# Reshaping a nanobody against a DUF1826 domain-containing protein

Our target was a DUF1826 domain-containing protein from Gammaproteobacteria.

Target sequence: MTSECKEYLVKASIAIQPEVSQSFAASRAVEANEPECLTSILRDHVNLAVWHRNLDAEISRFVTDLLGLRTEYSTMQYLSVTRPEDMALQVSSGLPTEFVSLHGFQAWLDDITLLMDMYCCLFEPKMVGLRLHIVDRAMCPRFHVDRVPVRLLCTYGGLGTQWLEESSVVRPDEPDARLPEQITSPAQIQSVPTGSVALLKGSAWIGNEAHGIVHRSPPASTEDTRLILGLDWL

Starting nanobody, numbered sequentially along the chain: QVQLVESGGGLVRPGGSLRLSCAASGSVFYINMAGWYRQAPGKQRELVARIFGIGSAFYADSVKGRFTISRDNAKNAVYLQMNSLKPEDTAVYYCNALIDSSPVSSYWGQGTQVTVSS

Modelled complex:
């Protein structure tokens, strides 16, 4: 893999601290300004890891121009894990020509490639599902838990994913039962800011069956169009 | 379908050693994550050790330095070497794994008893 992937592996070994669970510890989010914080998702009882960052100005420019061209777009690509440059070529080949023509496209593609490399380095999936959405409305406005092991989300434009701390969540008695409707105050709702990178543990992660991160799309009250990247373990 | 089968539990004196084995059978493409949990009577299940496909390992503080988790991808097996055993280690030990068998799914073994008694 890349030198950045090897660097994350070394830091992951150093950053992972032993945890002693004498009782059920509440699941928690870890947030930081350094990409190494994403390795915290490997720890027991961490169900959300957020890397806060500022997007490169070239990427922000690209996103602004792209959302000026499109208000709706959806794609799903199934990517066999290989060298990052080969995966980048697959991604670009699956995108509309009008995206490729915009200034800053390469900077945006490089960022997607970095995120894929981080995801593949951490989890070693056989295949990655890459989802890109441009939407002007809420996709999944109800608070829910994913039934997958772990998902990566990055909102490049518009409002990011909303989530709840465990102390604010009502869980069902059975781990596979439907999550009850969550009644929350605005102060209880947390957000993944635009540009930040989130890893979201779902209920298929071993030991996390009852503690998948509760999250949703921001409600449809906004006029802003959103550009959302998702990486799934297939 | 995939099954996890544990072996290697038993009765041992304090200070002794045991090696637990967990073999995955069936259509196993890759073991992405595997671990051992234990549960003593009247207590909640707790994580003992976990190993990822990237080779990183995690250990509970109570076993660090005494237990070693390892894997053998050719045999689709995961091992827990337990040294310097203490009475507090007495529990049923459960193997678990996240396995890509198209699709990726999680699996648990049946459990194997470890008893540490003088």
């Amino acid at each position: 893999m890349t030198s950045e992937c090897k660097e994350y592996l070394v830091k992951a070994s150093i950053a992972i601290q032993p945890e002693v669970s004498q009782s059920f510890a509440a699941s928690r989010a870890v947030e930081a300004n350094e990409p190494e914080c994403l390795t915290s998702i490997l720890r027991d009882h961490v169900n959300l890891a957020v890397w806060h960052r500022n997007l490169d100005a070239e990427i922000s420019r690209f996103v602004t121009d792209l959302l000026g061209l499109r208000t709706e777009y959806s794609t799903m690509q199934y990517l066999s894990v290989t060298r990052p440059e080969d995966m980048a070529l697959q991604v670009s080949s699956g995108l509309p020509t009008e995206f490729v023509s915009l200034h800053g496209f390469q900077a945006w593609l490089d960022d997607i490639t970095l995120l894929m490399d981080m995801y593949c380095c951490l989890f070693e999936p056989k295949m990655v599902g890459l989802r890109l959405h441009i939407v002007d409305r809420a996709m999944c406005p109800r608070f829910h838990v994913d039934r997958v092991p772990v998902r990566l989300l990055c909102t490049y434009g518009g409002l990011g994913t909303q989530w709840l701390e465990e102390s604010s969540v009502v869980r069902p008695d059975e781990p596979d039962a439907r999550l009850p409707e969550q009644i929350t105050s605005p102060a209880q709702i947390q957000s993944v800011p635009t540009g930040s990178v989130a890893l979201l543990k779902g209920s298929a992660w071993i030991g996390n069956e009852a503690h998948g991160i509760v999250h949703r799309s921001p409600p449809a009250s906004t006029e802003d169009t959103r550009l959302i990247l998702g990486l799934d373990w297939l | 379908q995939v099954q996890l089968v544990e072996s290697g539990g038993g009765l041992v004196r304090p200070g002794g050693s045991l090696r637990l084995s967990c073999a995955a059978s069936g259509s196993v493409f890759y073991i992405n994550m595997a671990g051992w949990y234990r549960q003593a009577p009247g207590k909640q299940r707790e994580l003992v050790a976990r190993i990822f496909g990237i080779g990183s390992a995690f250990y509970a503080d109570s076993v660090k330095g005494r237990f070693t988790i390892s894997r053998d991808n050719a045999k689709n097996a995961v091992y827990l070497q337990m040294n310097s055993l203490k009475p507090e280690d007495t529990a049923v030990y459960y193997c678990n794994a996240l396995i890509d068998s198209s699709p990726v799914s999680s699996y648990w073994g049946q459990g194997t008893q470890v008893t540490v008694s003088s």

The structures and binding effects that follow, however plausible, were computed rather than measured.

## 1. P103→R

We began in CDR3 with P103→R, replacing a proline that had no consistent contact with the target. After this substitution, the binder was predicted to bind far more loosely, so the starting design remained the incumbent, our best so far. The mutant could not be placed reliably on the target. Perhaps the proline ring mattered for the shape of the loop.

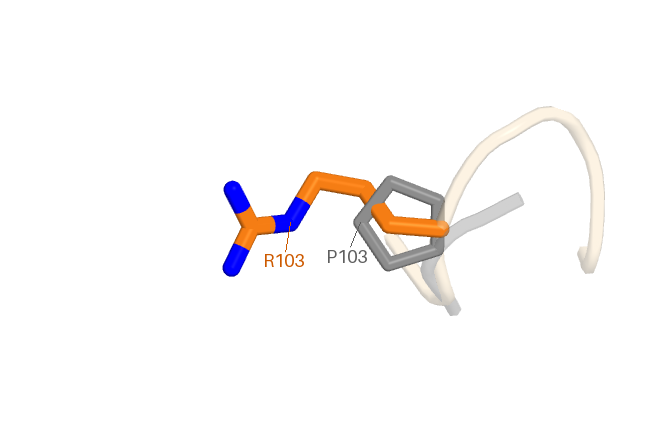
P103→R, with the old side chain gray and the new one orange; target residues, blue in close-ups, were too distant to draw here. In every panel, a dashed line is a polar contact in that particular model; the description keeps to bonds found in a majority of the models.

## 2. I54→V

I54→V shortened a CDR2 residue that rested against the target's L9 and E124 and hydrogen-bonded to E124 through its own backbone. Our calculations indicated that this strongly disfavored complex formation, and we kept the incumbent. No dependable bound arrangement emerged, but valine may have been too short to fill the space.

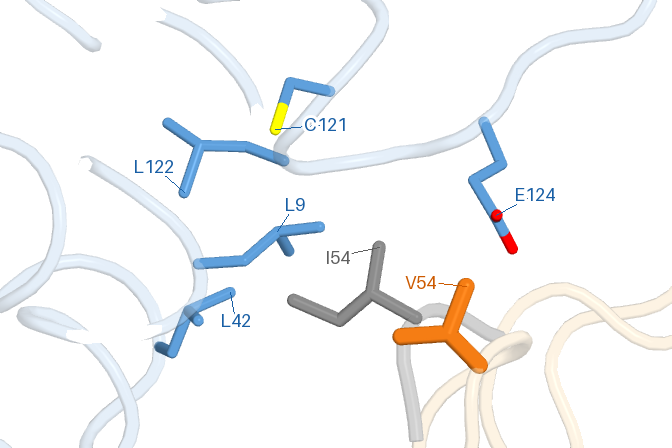
I54→V laid onto the earlier design's pose, with target residues L9, L42, C121, L122 and E124.

## 3. G53→R

Next door, G53→R put a long, positive side chain where glycine had only grazed the target's E124. This mutant was predicted to be affinity-enhancing and became the incumbent.

The arginine also only grazed E124, so its own contacts did not explain the gain. Elsewhere, binder Y30 moved its hydrogen bond to the backbone of target E124 and its packing to target K126, while binder D100 gained a hydrogen bond to target W233. Replacing a flexible glycine may have helped the loops settle.

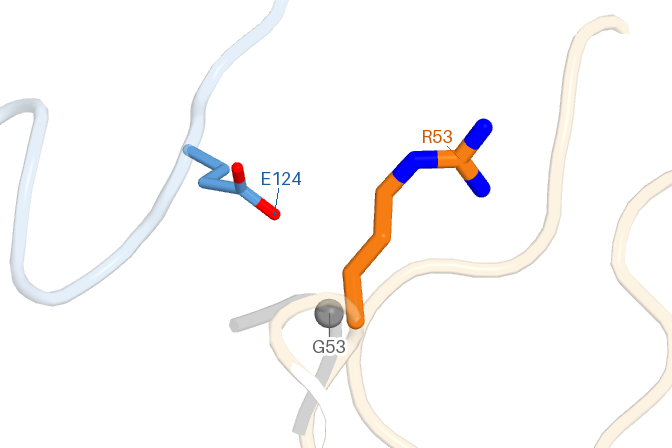
G53→R beside target residue E124.

## 4. M33→Y

In CDR1, M33→Y replaced a methionine lying against a hydrophobic patch of the target: W205, I206 and W233. According to the structural model, the substitution greatly decreased binding, and the incumbent stood. The mutant had no trustworthy pose. A rigid ring may not have fitted where the slender methionine did.

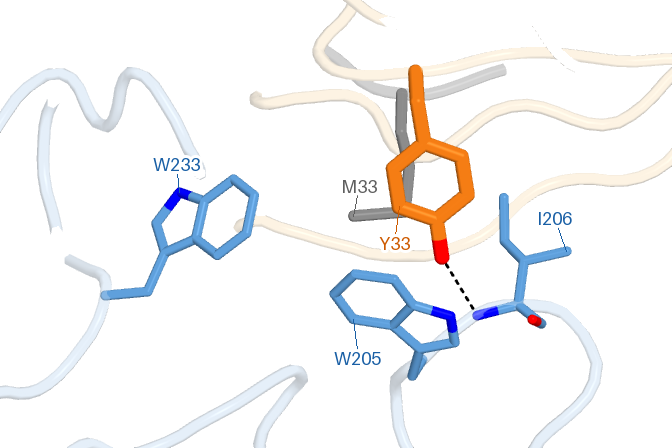
M33→Y with target residues W205, I206 and W233.

## 5. M33→L

M33→L offered the same target patch a branched aliphatic side chain in place of methionine. After this substitution, the binder was expected to bind much more loosely, so we retained M33. Again the complex could not be modelled with confidence. Together, these mutants suggested that hydrophobicity was not enough, and that methionine's unbranched, flexible shape mattered.

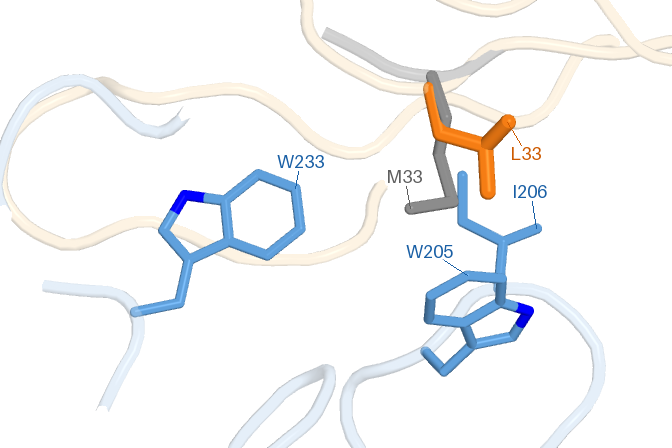
M33→L laid onto the earlier design's pose, with target residues W205, I206 and W233.

## 6. S56→R

Back in CDR2, S56→R replaced a serine that just brushed the target's S13. Our calculations indicated that it favored complex formation, and we carried it forward with R53.

R56 formed a salt bridge with target E124, lay against target L122, and hydrogen-bonded to the target backbone at C121 and L122. Arginine's reach and charge probably suited this combination of an acid and backbone carbonyls. Other contacts shifted too: binder Y37 met target D44 and I206, while binder I54 left target L9.

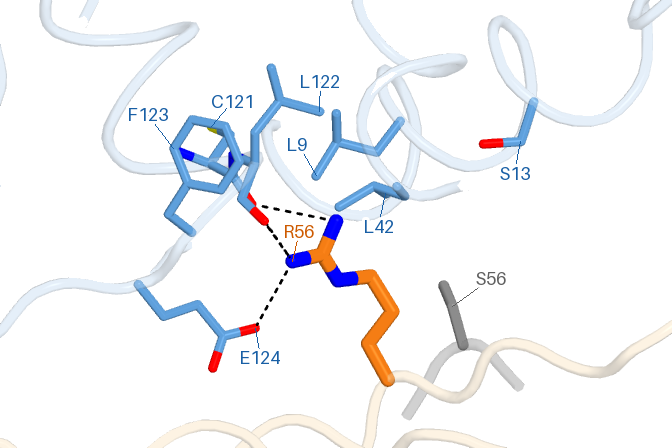
S56→R with target residues including S13, C121, L122 and E124.

## 7. L98→Y

L98→Y changed a CDR3 leucine that sat against the target's P149, I206 and W233. The prediction classed this mutant as affinity-enhancing, and it took over as incumbent.

Tyrosine kept those contacts, added target W205 and hydrogen-bonded to the backbone of target I206. Binder S106 also reached I206. The broad ring and its hydroxyl likely made fuller use of the patch, even though binder R56 lost its salt bridge and its hydrogen bond to target L122.

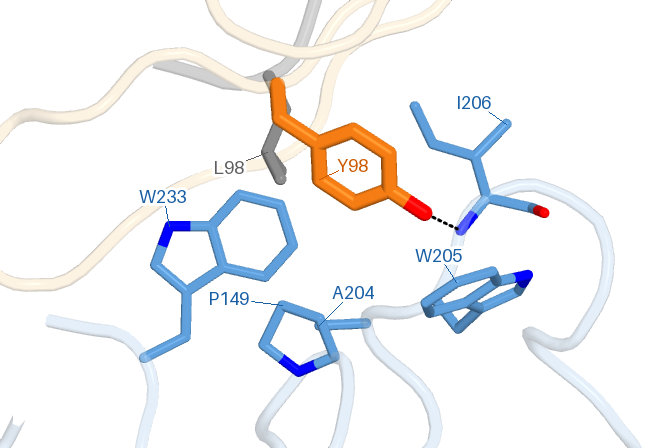
L98→Y among target residues P149, A204, W205, I206 and W233.

## 8. N96→W and S106→H

Here two CDR3 substitutions came together, N96→W and S106→H. Both original residues touched the target's I206, and the serine also hydrogen-bonded to the backbone of target A204. According to the structural model, the pair left binding about the same, and neither was kept.

Both new residues still touched I206, and histidine traded the A204 hydrogen bond for packing. The extra bulk apparently bought little, although opposing effects could have cancelled.

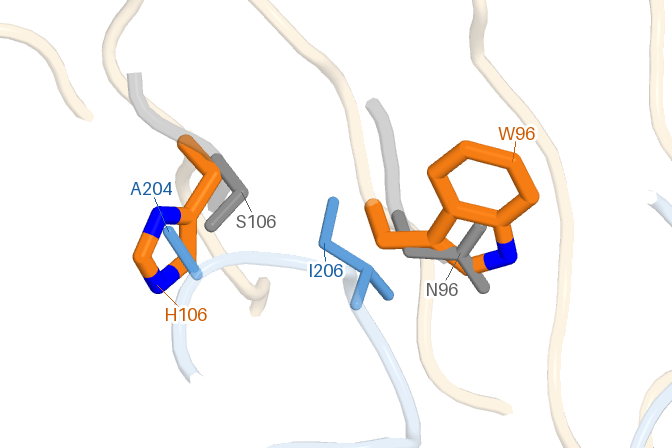
N96→W and S106→H with target residues A204 and I206.

## 9. P103→S

P103→S brought us back to the CDR3 proline, which now lightly touched the target's L234. After this substitution, the binder was predicted to bind more loosely, so proline stayed.

Serine touched L234 just as lightly, and binder V104 gained contact with it. However, binder R45 lost a salt bridge to target E209, and binder S106 lost its hydrogen bond to target A204. With both arginine and serine faring worse, we could infer that proline's rigidity helped organize the loop.

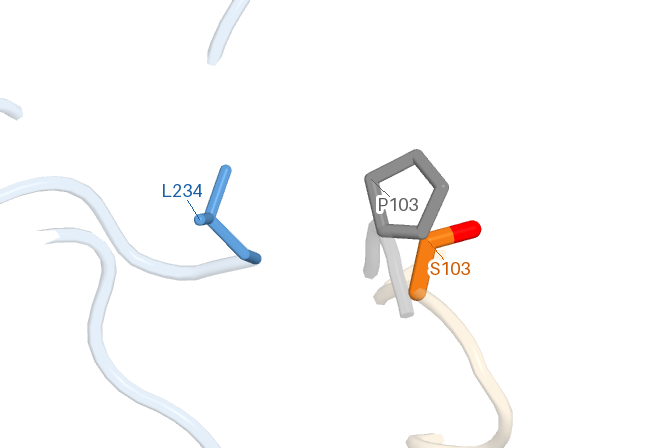
P103→S beside target residue L234.

## 10. R56→S

R56→S restored the original serine at a position where, in this comparison, arginine only skimmed the target's S13. Our calculations indicated that the reversal strongly disfavored complex formation, and R56 remained.

Serine skimmed S13 too, while binder Y30 and F52 lost contact with target K126 and E124, respectively. The local contacts did not explain so large a drop. Arginine's polar contacts came and went between models, so any single view may have understated them.

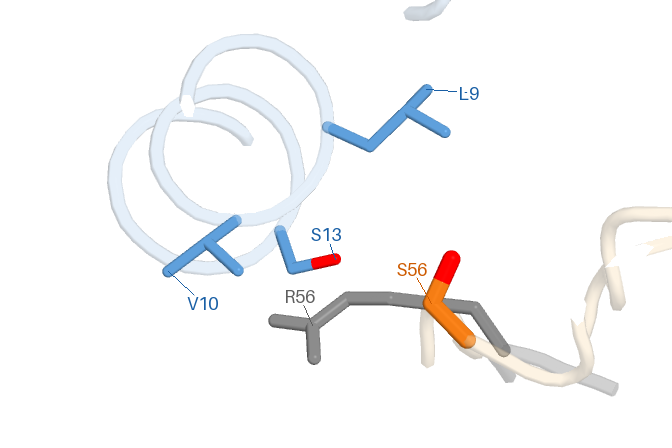
R56→S with target residues L9, V10 and S13.

## 11. F58→Y

F58→Y added a hydroxyl to a CDR2 ring in marginal contact with the target's I16. This mutant was predicted to be affinity-preserving, and the incumbent stayed. Tyrosine made no lasting contact with the target, which suggested that its hydroxyl found no useful partner.

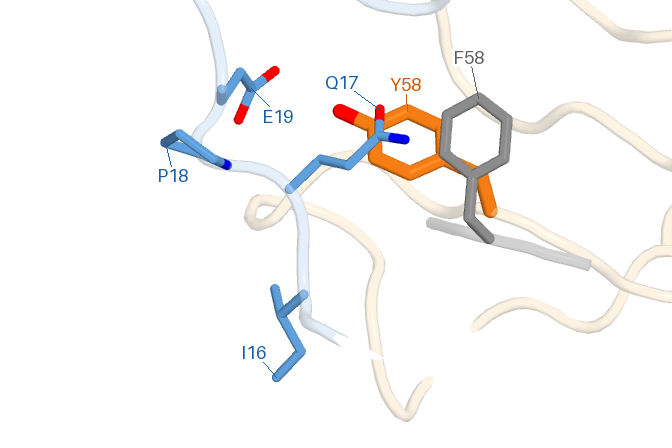
F58→Y with target residues I16, Q17, P18 and E19.

## 12. Y30→S and I54→L

This mutant combined Y30→S in CDR1 with I54→L in CDR2. The tyrosine had leaned on the target's K126, and the isoleucine on its E124. According to the structural model, the pair increased binding, and both entered the incumbent.

S30 hydrogen-bonded to target K126, while L54 kept the E124 contact and hydrogen-bonded to it through its own backbone. Binder R53 and R56 gained hydrogen bonds to the target backbone at P125 and L122, respectively, although binder N32 and D100 lost hydrogen bonding. CDR2 may have seated better along this stretch, but we could not credit either substitution alone.

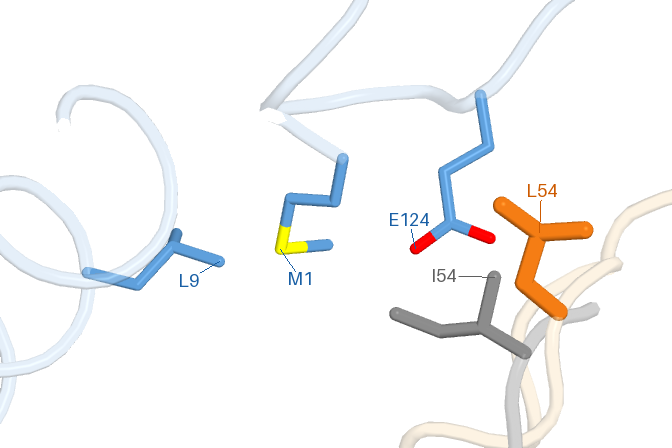
I54→L with target residues M1, L9 and E124.

## 13. S30→P

S30→P then replaced the new serine, which hydrogen-bonded to the target's K126. After this substitution, the binder was predicted to bind more tightly, giving us a new incumbent.

Proline had no persistent target contact, and binder Y37 lost a hydrogen bond to target I206 and contact with target G207. The contacts therefore did not explain the gain. One possibility was that proline stiffened CDR1 in a suitable shape.

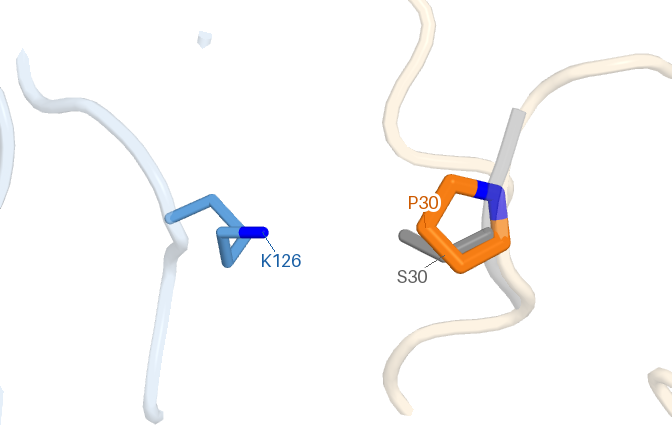
S30→P beside target residue K126.

## 14. Y98→L

Y98→L put leucine back where tyrosine touched the target's P149, W205, I206 and W233 and hydrogen-bonded to the I206 backbone. Our calculations indicated that this disfavored complex formation, so we kept Y98.

Leucine lost both W205 and the hydrogen bond, and binder S106 left target I206, although binder Y37 regained its bond there. This mirrored the forward substitution, supporting the idea that tyrosine's ring and hydroxyl suited the patch.

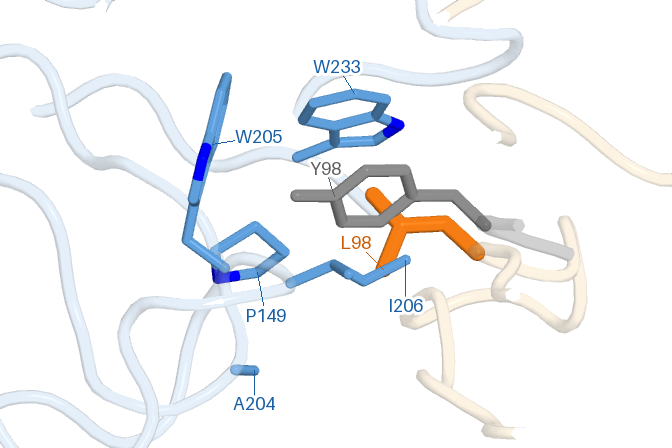
Y98→L among target residues P149, A204, W205, I206 and W233.

## What the predictions favored

The best design overall carried Y30→P, G53→R, I54→L, S56→R and L98→Y. It was predicted to bind far better than the starting nanobody, with a confidently modelled interface.

Final sequence: QVQLVESGGGLVRPGGSLRLSCAASGSVFPINMAGWYRQAPGKQRELVARIFRLGRAFYADSVKGRFTISRDNAKNAVYLQMNSLKPEDTAVYYCNAYIDSSPVSSYWGQGTQVTVSS

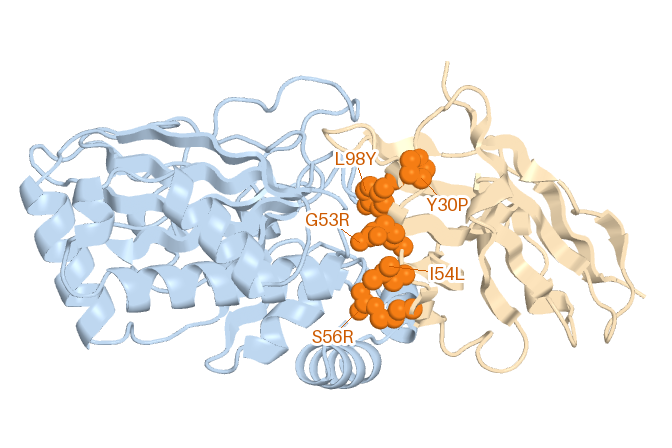
The whole final complex, with the target pale blue, the binder pale orange and side chains that differ from the start as orange spheres.

So what did this target want? At its hydrophobic patch of P149, W205, I206 and W233, the predictions favored tyrosine at binder position 98, combining aromatic packing with a hydrogen bond, and a flexible methionine at 33.

Along the target's C121 to K126 stretch, they favored long, positive hydrogen-bond donors at binder positions 53 and 56. In the final model, both arginines bonded to the target backbone, R56 paired with target E124, and binder L54 lay against that same glutamate. Binder R45 and R50 formed salt bridges to target E209 and D44, respectively, though no mutant tested them.

The predictions also favored proline at binder positions 30 and 103, probably for loop shape. Extra bulk at 96 and 106 together, or a hydroxyl at 58, offered no clear gain. The changes to avoid in the binder were valine at 54, leucine or tyrosine at 33, serine at 56, leucine at 98, and arginine or serine at 103.